Mutating an antibody Fv against a bacterial sorting domain

The starting design was an antibody Fv modelled against the strands and loops of a secretion system C-terminal sorting domain-containing protein from Ignavibacteriota. All structures and binding effects described here were predicted by computation, and none was measured in a laboratory.

Target sequence: MISVNSFALFQNYPNPFNPTTTIRFALPVESRVKINIYNSLGQLVETLADKDMKSGYHEISFNASRLASGVYFYKLNSGNFVETRKMLLMK

Starting design: VH: DVKLVESGGGLVKPGGSLKLSCAASGFTFSNYHMSWVRQTPEKRLEWVAIIMAYGFGTYYSDSVKGRFTISRDNAKNTLYLQMSSLKSEDTAMYYCTRTLGISSDEGLFAYWGQGTSVTVSS VL: DIQMTQSPASLSASVGETVTITCRASGNVYGDLAWYQQKQGKSPQLLVYNTDKLADGVPSRFSGSGSGTQYSLKINSLQPEDFGSYYCQHYLTTPATFGGGTKLEIK

Predicted structure:
């Protein structure tokens, strides 16, 4: 296993997606991870994770079958690391 | 300094095969998504394939899917493109590319090699 | 896929002039727009990303702007070393697609 030496939030794949995509991230140390999904109006539409996770590489599946087509944002919070990325749902 | 050096291009007949290599230095190779981008004789730029860091997968443009295989050897800091069933429309300069940063958008090609030329001609 | 339409295809200008190259996307790219410079016989080089951010080492006479589907690259006070080709590219989704290019020739 290649050791992880920094926090990272990666672009989802597939993008655009319908209705499922994979969100990937890296934790250099065991960390509390919160991943929230927001719509284009900035409203929270789902919390994908809010838990302690071990160091290493992680992936979480997101199923947007109940959401309308459009741009969504996924935000990872872990201590001082905060990162947001866009993803495009195209039903 | 980030350095990317492609090799393995050449002249090949339609239906043939070539394997391109890209030697990387100046960064921790295993942490970055790596891509091939090609430039046709008409000077159009086209993304070809990406291999993601950390075993996250490989993805191909529709024009090469099923014929090309992207791979990497992290111990050797080398990116590869195995090309099979080559067609005249695959004639291009092939560039090895790296993203701006580890968590940058995978389609943002910040570092480029000098390219290696592939000509597919009968 | 989002298509990028770039204009003009070629442009002649004198040293010291200001030129503008435009790029239109077939759908909103939400500012995920880059510009590349390719000098004759060389590989492309990243010039601008995120619409208006200059890559390291790029002179301040280059500037990017735009939103939605309409984007521009402006070169103030054109220098002899600016001669070459320029490409826009979106990277909102995979595949990232490029414009057809603009060849800038110095009179």
């Amino acid at each position: 296993m290649i050791s992880v030496n920094s926090f990272a939030l990666f672009q989802n794949y597939p993008n655009p997606f319908n209705p499922t995509t994979t969100i990937r991230f890296a934790l250099p140390v065991e960390s509390r991870v919160k991943i929230n999904i927001y719509n284009s109006l900035g409203q929270l539409v789902e919390t994908l994770a809010d838990k302690d996770m071990k160091s290493g590489y992680h992936e979480i599946s997101f199923n947007a079958s109940r959401l309308a087509s459009g741009v969504y944002f996924y935000k990872l919070n872990s201590g001082n690391f905060v990162e947001t990325r866009k993803m495009l749902l195209m039903k | 300094d980030v350095k990317l050096v492609e090799s393995g291009g050449g002249l090949v007949k339609p239906g043939g095969s070539l394997k391109l290599s890209c030697a990387a230095s100046g960064f921790t190779f295993s942490n970055y998504h790596m891509s091939w981008v090609r430039q046709t004789p008409e000077k159009r730029l086209e993304w070809v394939a990406i291999i993601m860091a950390y075993g996250f997968g490989t993805y191909y443009s529709d024009s090469v899917k099923g014929r090309f295989t992207i791979s990497r050897d992290n111990a050797k800091n080398t990116l590869y493109l195995q090309m099979s069933s080559l067609k005249s429309e695959d004639t291009a300069m092939y560039y090895c590319t790296r993203t701006l940063g580890i968590s940058s958008d995978e389609g943002l090609f910040a570092y480029w090699g000098q390219g290696t030329s592939v000509t597919v001609s009968s | 896929d989002i298509q990028m339409t770039q204009s003009p295809a070629s442009l002649s200008a004198s040293v010291g002039e200001t030129v503008t190259i435009t790029c239109r996307a077939s759908g909103n790219v939400y500012g995920d727009l880059a510009w590349y410079q390719q000098k004759q016989g060389k590989s492309p080089q990243l010039l601008v990303y995120n619409t208006d951010k200059l890559a390291d080492g790029v002179p301040s006479r280059f500037s990017g702007s735009g939103s939605g589907t309409q984007y521009s690259l402006k070169i103030n006070s054109l220098q002899p070393e600016d001669f070459g080709s320029y490409y826009c590219q979106h990277y909102l989704t995979t595949p990232a697609t490029f414009g057809g290019g603009t060849k800038l020739e110095i009179k």

Residues are numbered sequentially along each chain, not by an antibody convention. Heavy H33, Y54 and F56 gathered around target F10, with the latter two also touching target Y57. In CDR-H3, heavy S103 lay against target A8, and heavy D105 formed a salt bridge with target R85. Light Y30 and D32 met target K86, while CDR-L3 ran along target Y13, N15 and P16.

The first variant, heavy D105E, scored level with the starting design, which was retained. Glutamate is one carbon longer than aspartate but carries the same charge, and it preserved the salt bridge with target R85.

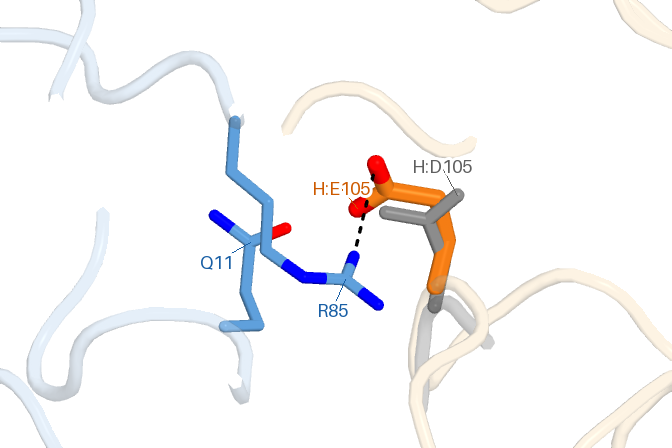
Heavy D105E near target Q11 and R85, with the old side chain in gray, the new one in orange and target residues in blue. Each close-up shows one of several predicted models, with close polar atoms joined by dashes; the text counts only contacts that most of the models share.

Heavy S30D, in CDR-H1, left predicted binding essentially unchanged and was set aside. Serine and aspartate alike only grazed target I2, so the added charge apparently had little to act on.

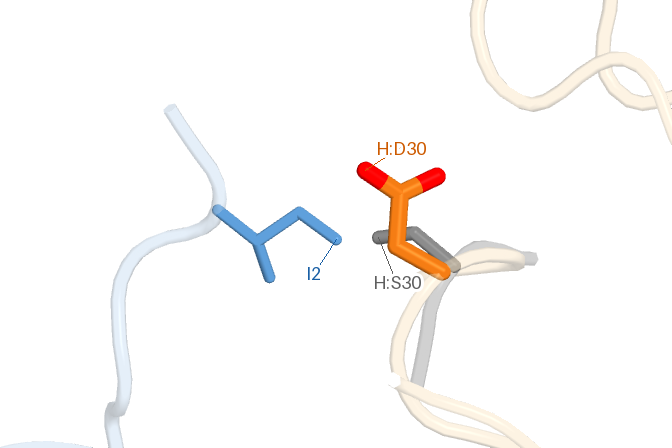
Heavy S30D beside target I2.

Light L92F, in CDR-L3, was predicted to improve binding and became the best design so far. The backbone hydrogen bond to target N15 remained, and the phenylalanine also settled against target K86 and L88. A broad ring can cover both a leucine and the hydrocarbon stem of a lysine, which probably explained the gain.

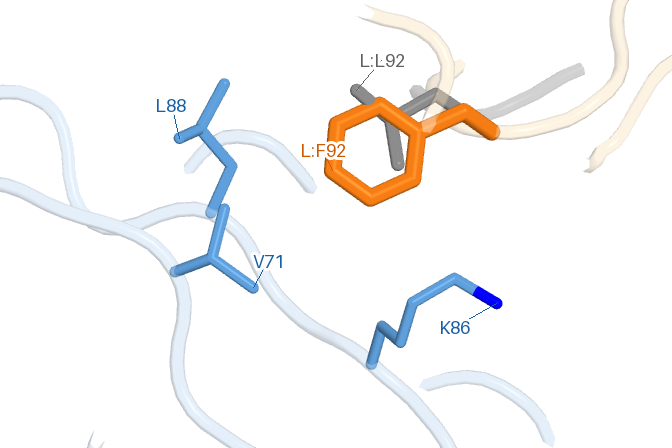
Light L92F with target V71, K86 and L88.

Combining heavy G55V with heavy D105R made no appreciable difference to predicted binding, and neither was kept. The valine reached target I2, where glycine had made no lasting contact. The arginine gave up the salt bridge, hydrogen-bonded to target Q11 and brought positive charge near target R85 and K86. Gains and losses may have cancelled, or both may have been small.

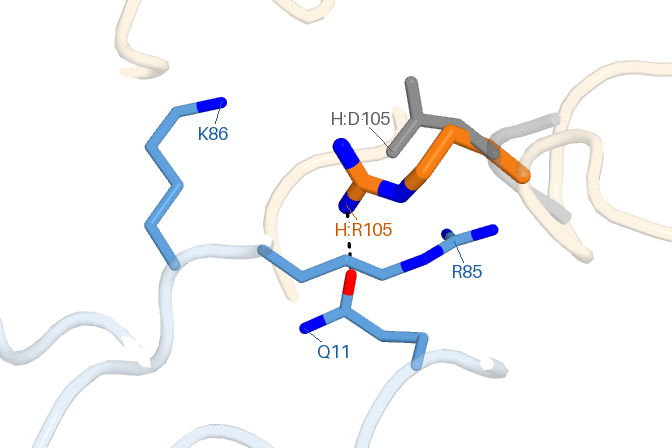
Heavy D105R with target Q11, R85 and K86.

A variant carrying heavy H33D and heavy T99D scored below the best design so far and was dropped. The histidine had rested against target F10, whereas the threonine had no consistent target partner. The variant could not be placed reliably on the target, so its contacts were unknown. Losing a ring and adding charge near a nonpolar patch was a possible cause, but neither mutation could be singled out.

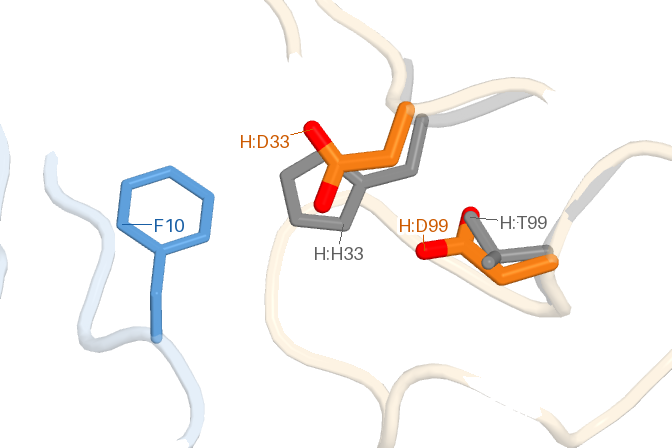
Heavy H33D and T99D with target F10, the variant overlaid on the earlier design's pose.

Heavy Y54W, in CDR-H2, scored about the same as the best design so far and was not adopted. Tryptophan retained the tyrosine's contacts with target I2, F10 and Y57, reached target A26 and hydrogen-bonded to target Y57. The wider footprint brought no predicted advantage.

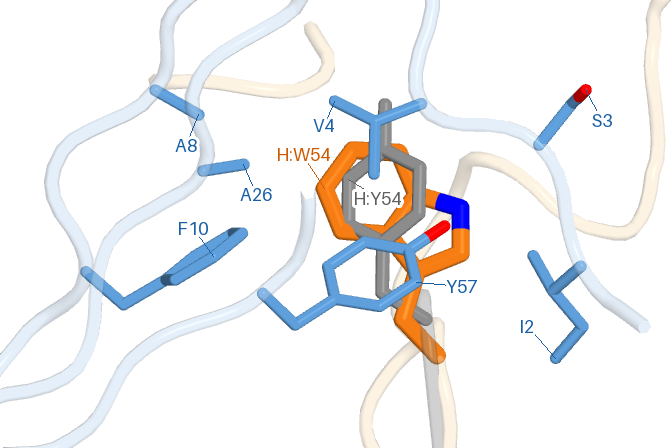
Heavy Y54W among target residues including I2, F10, A26 and Y57.

Heavy E106L, in CDR-H3, scored above the best design so far and was carried forward. Glutamate had touched target Q11, hydrogen-bonded to its backbone and formed a salt bridge with target R85. Leucine made just a backbone hydrogen bond to that glutamine, but heavy D105 now leaned on it too, and light Y91 gained a backbone hydrogen bond to it. Removing one of two adjacent negative charges may have let the loops settle more closely there.

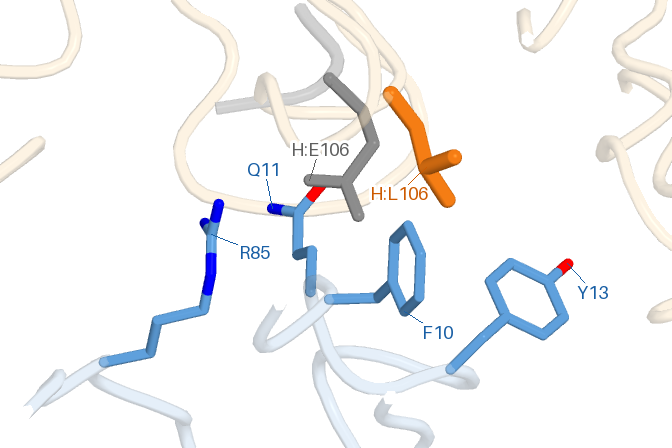
Heavy E106L with target F10, Q11, Y13 and R85.

Predicted binding held steady with heavy Y59I, so the best design so far stood. Isoleucine kept the contact with target Y13 but lost the tyrosine's hydrogen bond to target R24, suggesting that this bond was dispensable.

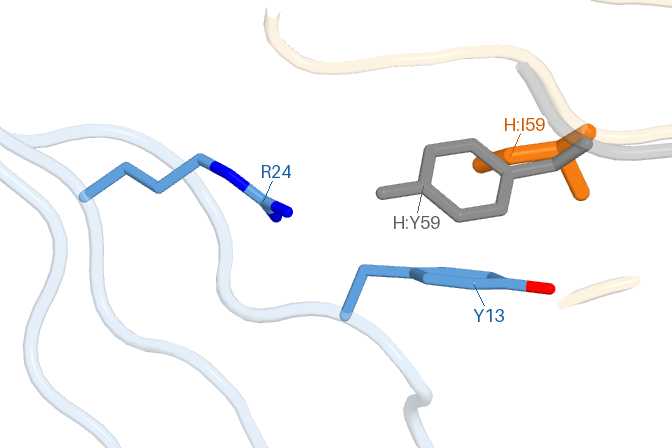
Heavy Y59I with target Y13 and R24.

Together, heavy Y54I and light Y91Q were predicted to impair binding and were discarded. Isoleucine touched target I2 and Y57 but lacked the tyrosine's hydrogen bond to the latter, and nearby heavy F56 lost its backbone hydrogen bond to target R24. Light Q91 kept the backbone bond to target Q11. The contacts hinted at a disturbed CDR-H2, although the mutations were not tested separately.

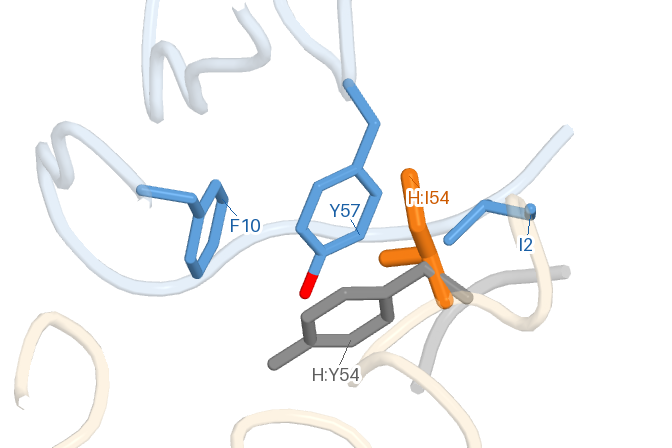
Heavy Y54I with target I2, F10 and Y57.

Heavy A53V paired with heavy Y59I scored above the best design so far and replaced it. Valine reached target Y57, which alanine had not steadily touched, and isoleucine again stayed on target Y13 without bonding to target R24. Heavy Y54 lost its hydrogen bond to target Y57, and light T93 its contact with target L88. Because heavy Y59I alone had been neutral in the same background, the valine's nonpolar contact probably supplied the gain, perhaps in concert with the isoleucine.

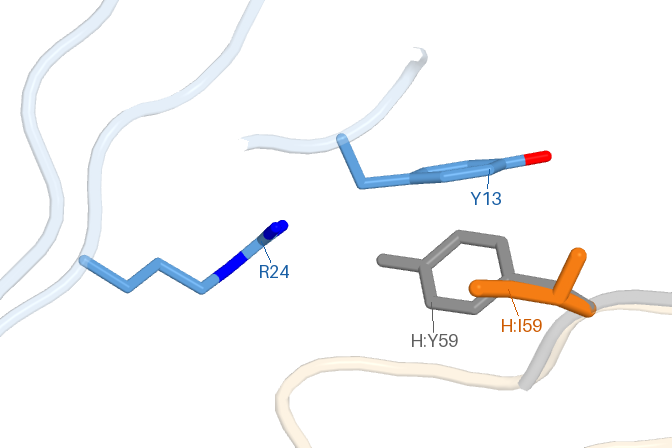
Heavy Y59I beside target Y13 and R24.

The combination of heavy N31S, Y54W and A110G was predicted to improve binding, and all three were kept. Heavy position 31 still only brushed target Y57, and heavy position 110 remained without a stable target contact. The tryptophan lay against target M1 and Y57, where tyrosine had met target I2 and Y57. Heavy Y54W had earlier been neutral alone, and these modest shifts did not reveal the source of the gain.

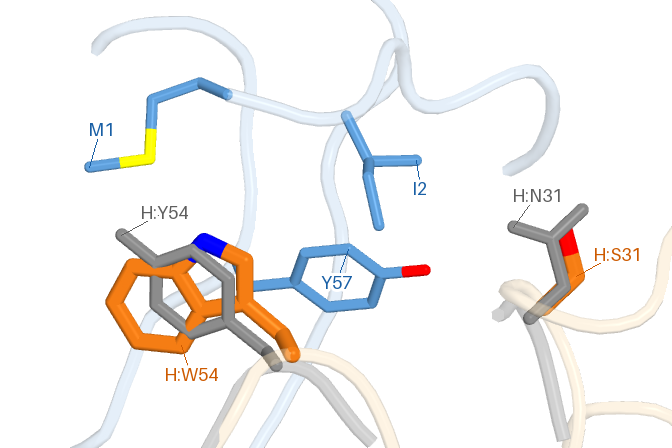
Heavy Y54W and N31S with target M1, I2 and Y57.

Light Y30S, in CDR-L1, scored below the best design so far and was dropped. Tyrosine had spanned target V71 and K86, but serine reached only the lysine, and light F92 lost a backbone hydrogen bond to target Q11. The ring probably provided nonpolar cover that a small polar side chain could not.

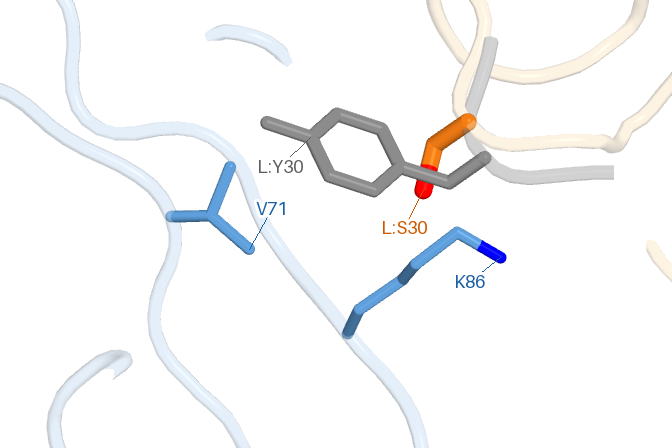
Light Y30S with target V71 and K86.

Heavy S103L was predicted to impair binding severely and was rejected. Leucine kept the serine's contact with target A8 and its backbone hydrogen bond to target R85, and even added target F81. These contacts did not explain the loss, though the extra bulk may have strained the fit of CDR-H3.

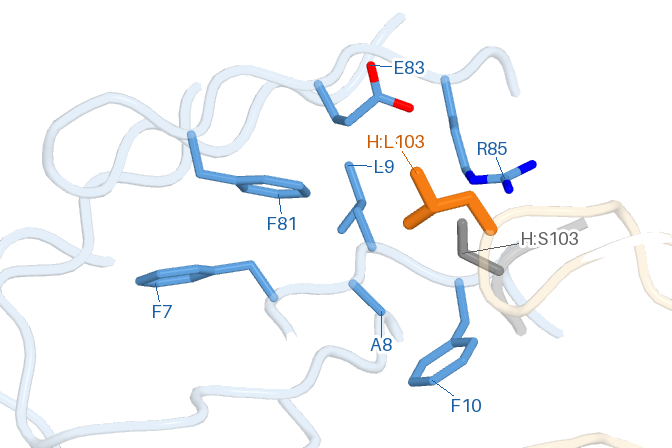
Heavy S103L among target residues including A8, F81 and R85.

With light Y91V, predicted binding was much the same, and the tyrosine stayed. Both residues hydrogen-bonded to target Q11 through the backbone, an interaction that need not depend on the side chain.

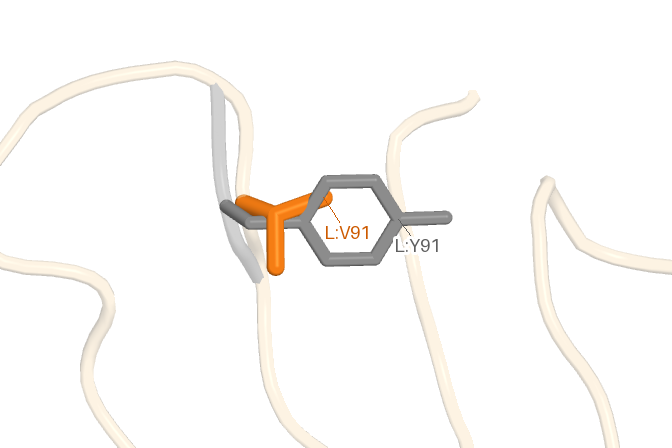
Light Y91V, with no target residue near enough to be drawn.

Heavy I59L scored below the best design so far, which kept its isoleucine. Both isomers touched target Y13, but with leucine, heavy M52 lost its contact with target R24. Since tyrosine and isoleucine had performed alike, the cause may have been leucine's particular shape and its effect on neighbours.

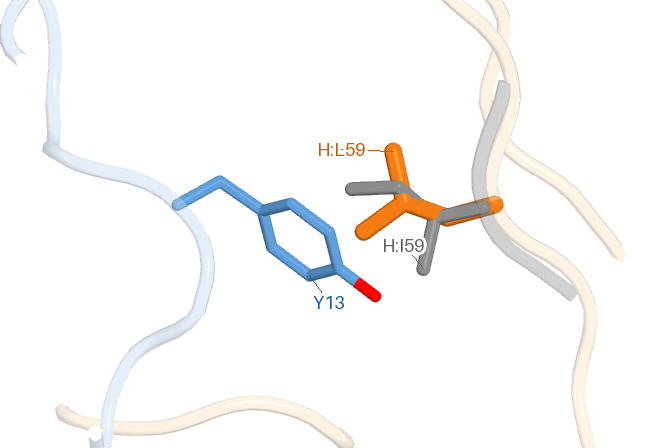
Heavy I59L beside target Y13.

A variant with heavy S30V, heavy F56H and light T94Q was predicted to impair binding and was set aside. Valine met target I2, where serine had skimmed target Y57. Phenylalanine had contacted target F10, R24, Y57, H58 and E59, with a backbone hydrogen bond to the arginine, whereas histidine retained only target Y57. Glutamine kept the backbone bond to target N15 but lost the threonine's contact with target Y13. The shrunken footprint at heavy position 56 was a plausible cause, though not an isolated one.

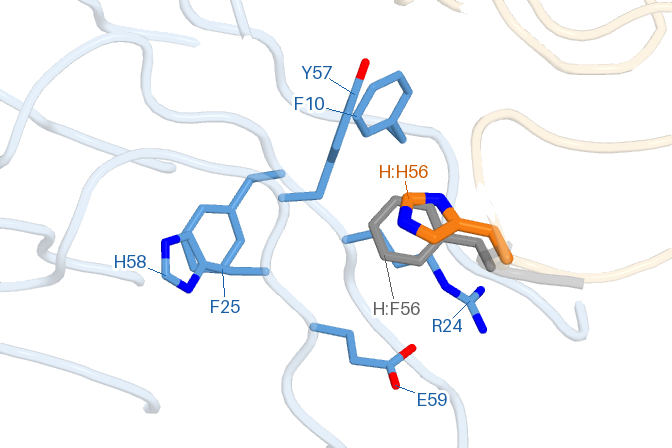
Heavy F56H with target F10, R24, F25, Y57, H58 and E59.

Heavy S31G with heavy D105Q scored on a par with the best design so far, and neither was adopted. Glycine, like serine, scarcely reached target Y57. Glutamine stayed against target Q11 without the salt bridge to target R85, again suggesting that this charge pair was not essential.

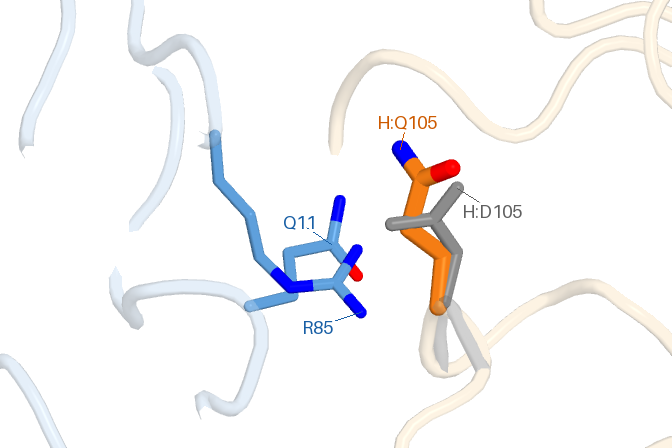
Heavy D105Q with target Q11 and R85.

Heavy F56L scored far below the best design so far and was discarded. Leucine held on to target F10, R24 and Y57, including the backbone hydrogen bond, but no longer reached target H58 and E59. Nonpolar character alone seemed insufficient, and this surface probably suited the length and flat face of the phenyl ring.

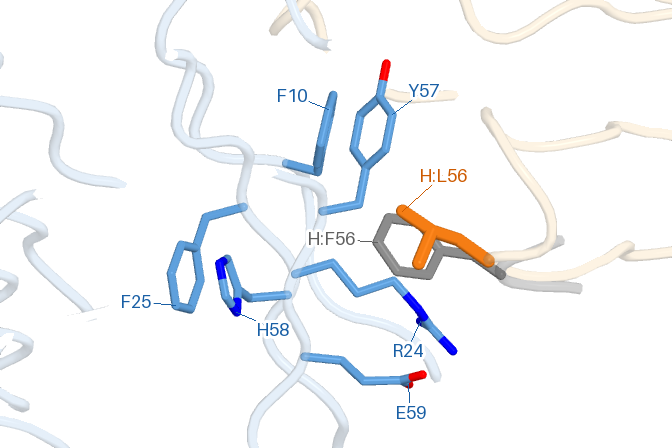
Heavy F56L with target F10, R24, F25, Y57, H58 and E59.

The best design overall carried heavy N31S, A53V, Y54W, Y59I, E106L and A110G, together with light L92F. It scored far above the starting design, and its interface was predicted with confidence.

Final design: VH: DVKLVESGGGLVKPGGSLKLSCAASGFTFSSYHMSWVRQTPEKRLEWVAIIMVWGFGTIYSDSVKGRFTISRDNAKNTLYLQMSSLKSEDTAMYYCTRTLGISSDLGLFGYWGQGTSVTVSS VL: DIQMTQSPASLSASVGETVTITCRASGNVYGDLAWYQQKQGKSPQLLVYNTDKLADGVPSRFSGSGSGTQYSLKINSLQPEDFGSYYCQHYFTTPATFGGGTKLEIK

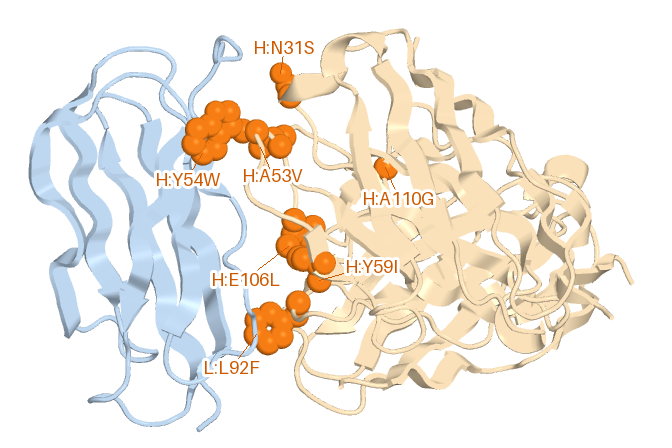
The whole final complex, with the target in pale blue, the binder in pale orange and side chains that differ from the start as orange spheres.

Against this target, the predictions favored well-fitted aromatic and nonpolar side chains on two patches. Around target F10, R24 and Y57 to E59, they favored phenylalanine at heavy 56 above all, accompanied by valine at heavy 53, tyrosine or tryptophan at heavy 54 and the original heavy H33. Around target V71, K86 and L88, they favored rings at light 30 and 92. Elsewhere, they preferred a small serine at heavy 103, leucine over glutamate at heavy 106, and isoleucine or tyrosine at heavy 59 against target Y13. Backbone hydrogen bonds from CDR-L3 to target Q11 and N15 accompanied these contacts, as did the untested salt bridge from light D32 to target K86, while heavy 105 and light 91 tolerated different side chains. The predictions argued against leucine at heavy 56, 59 or 103, against serine at light 30 and, with less structural evidence, against paired aspartates at heavy 33 and 99.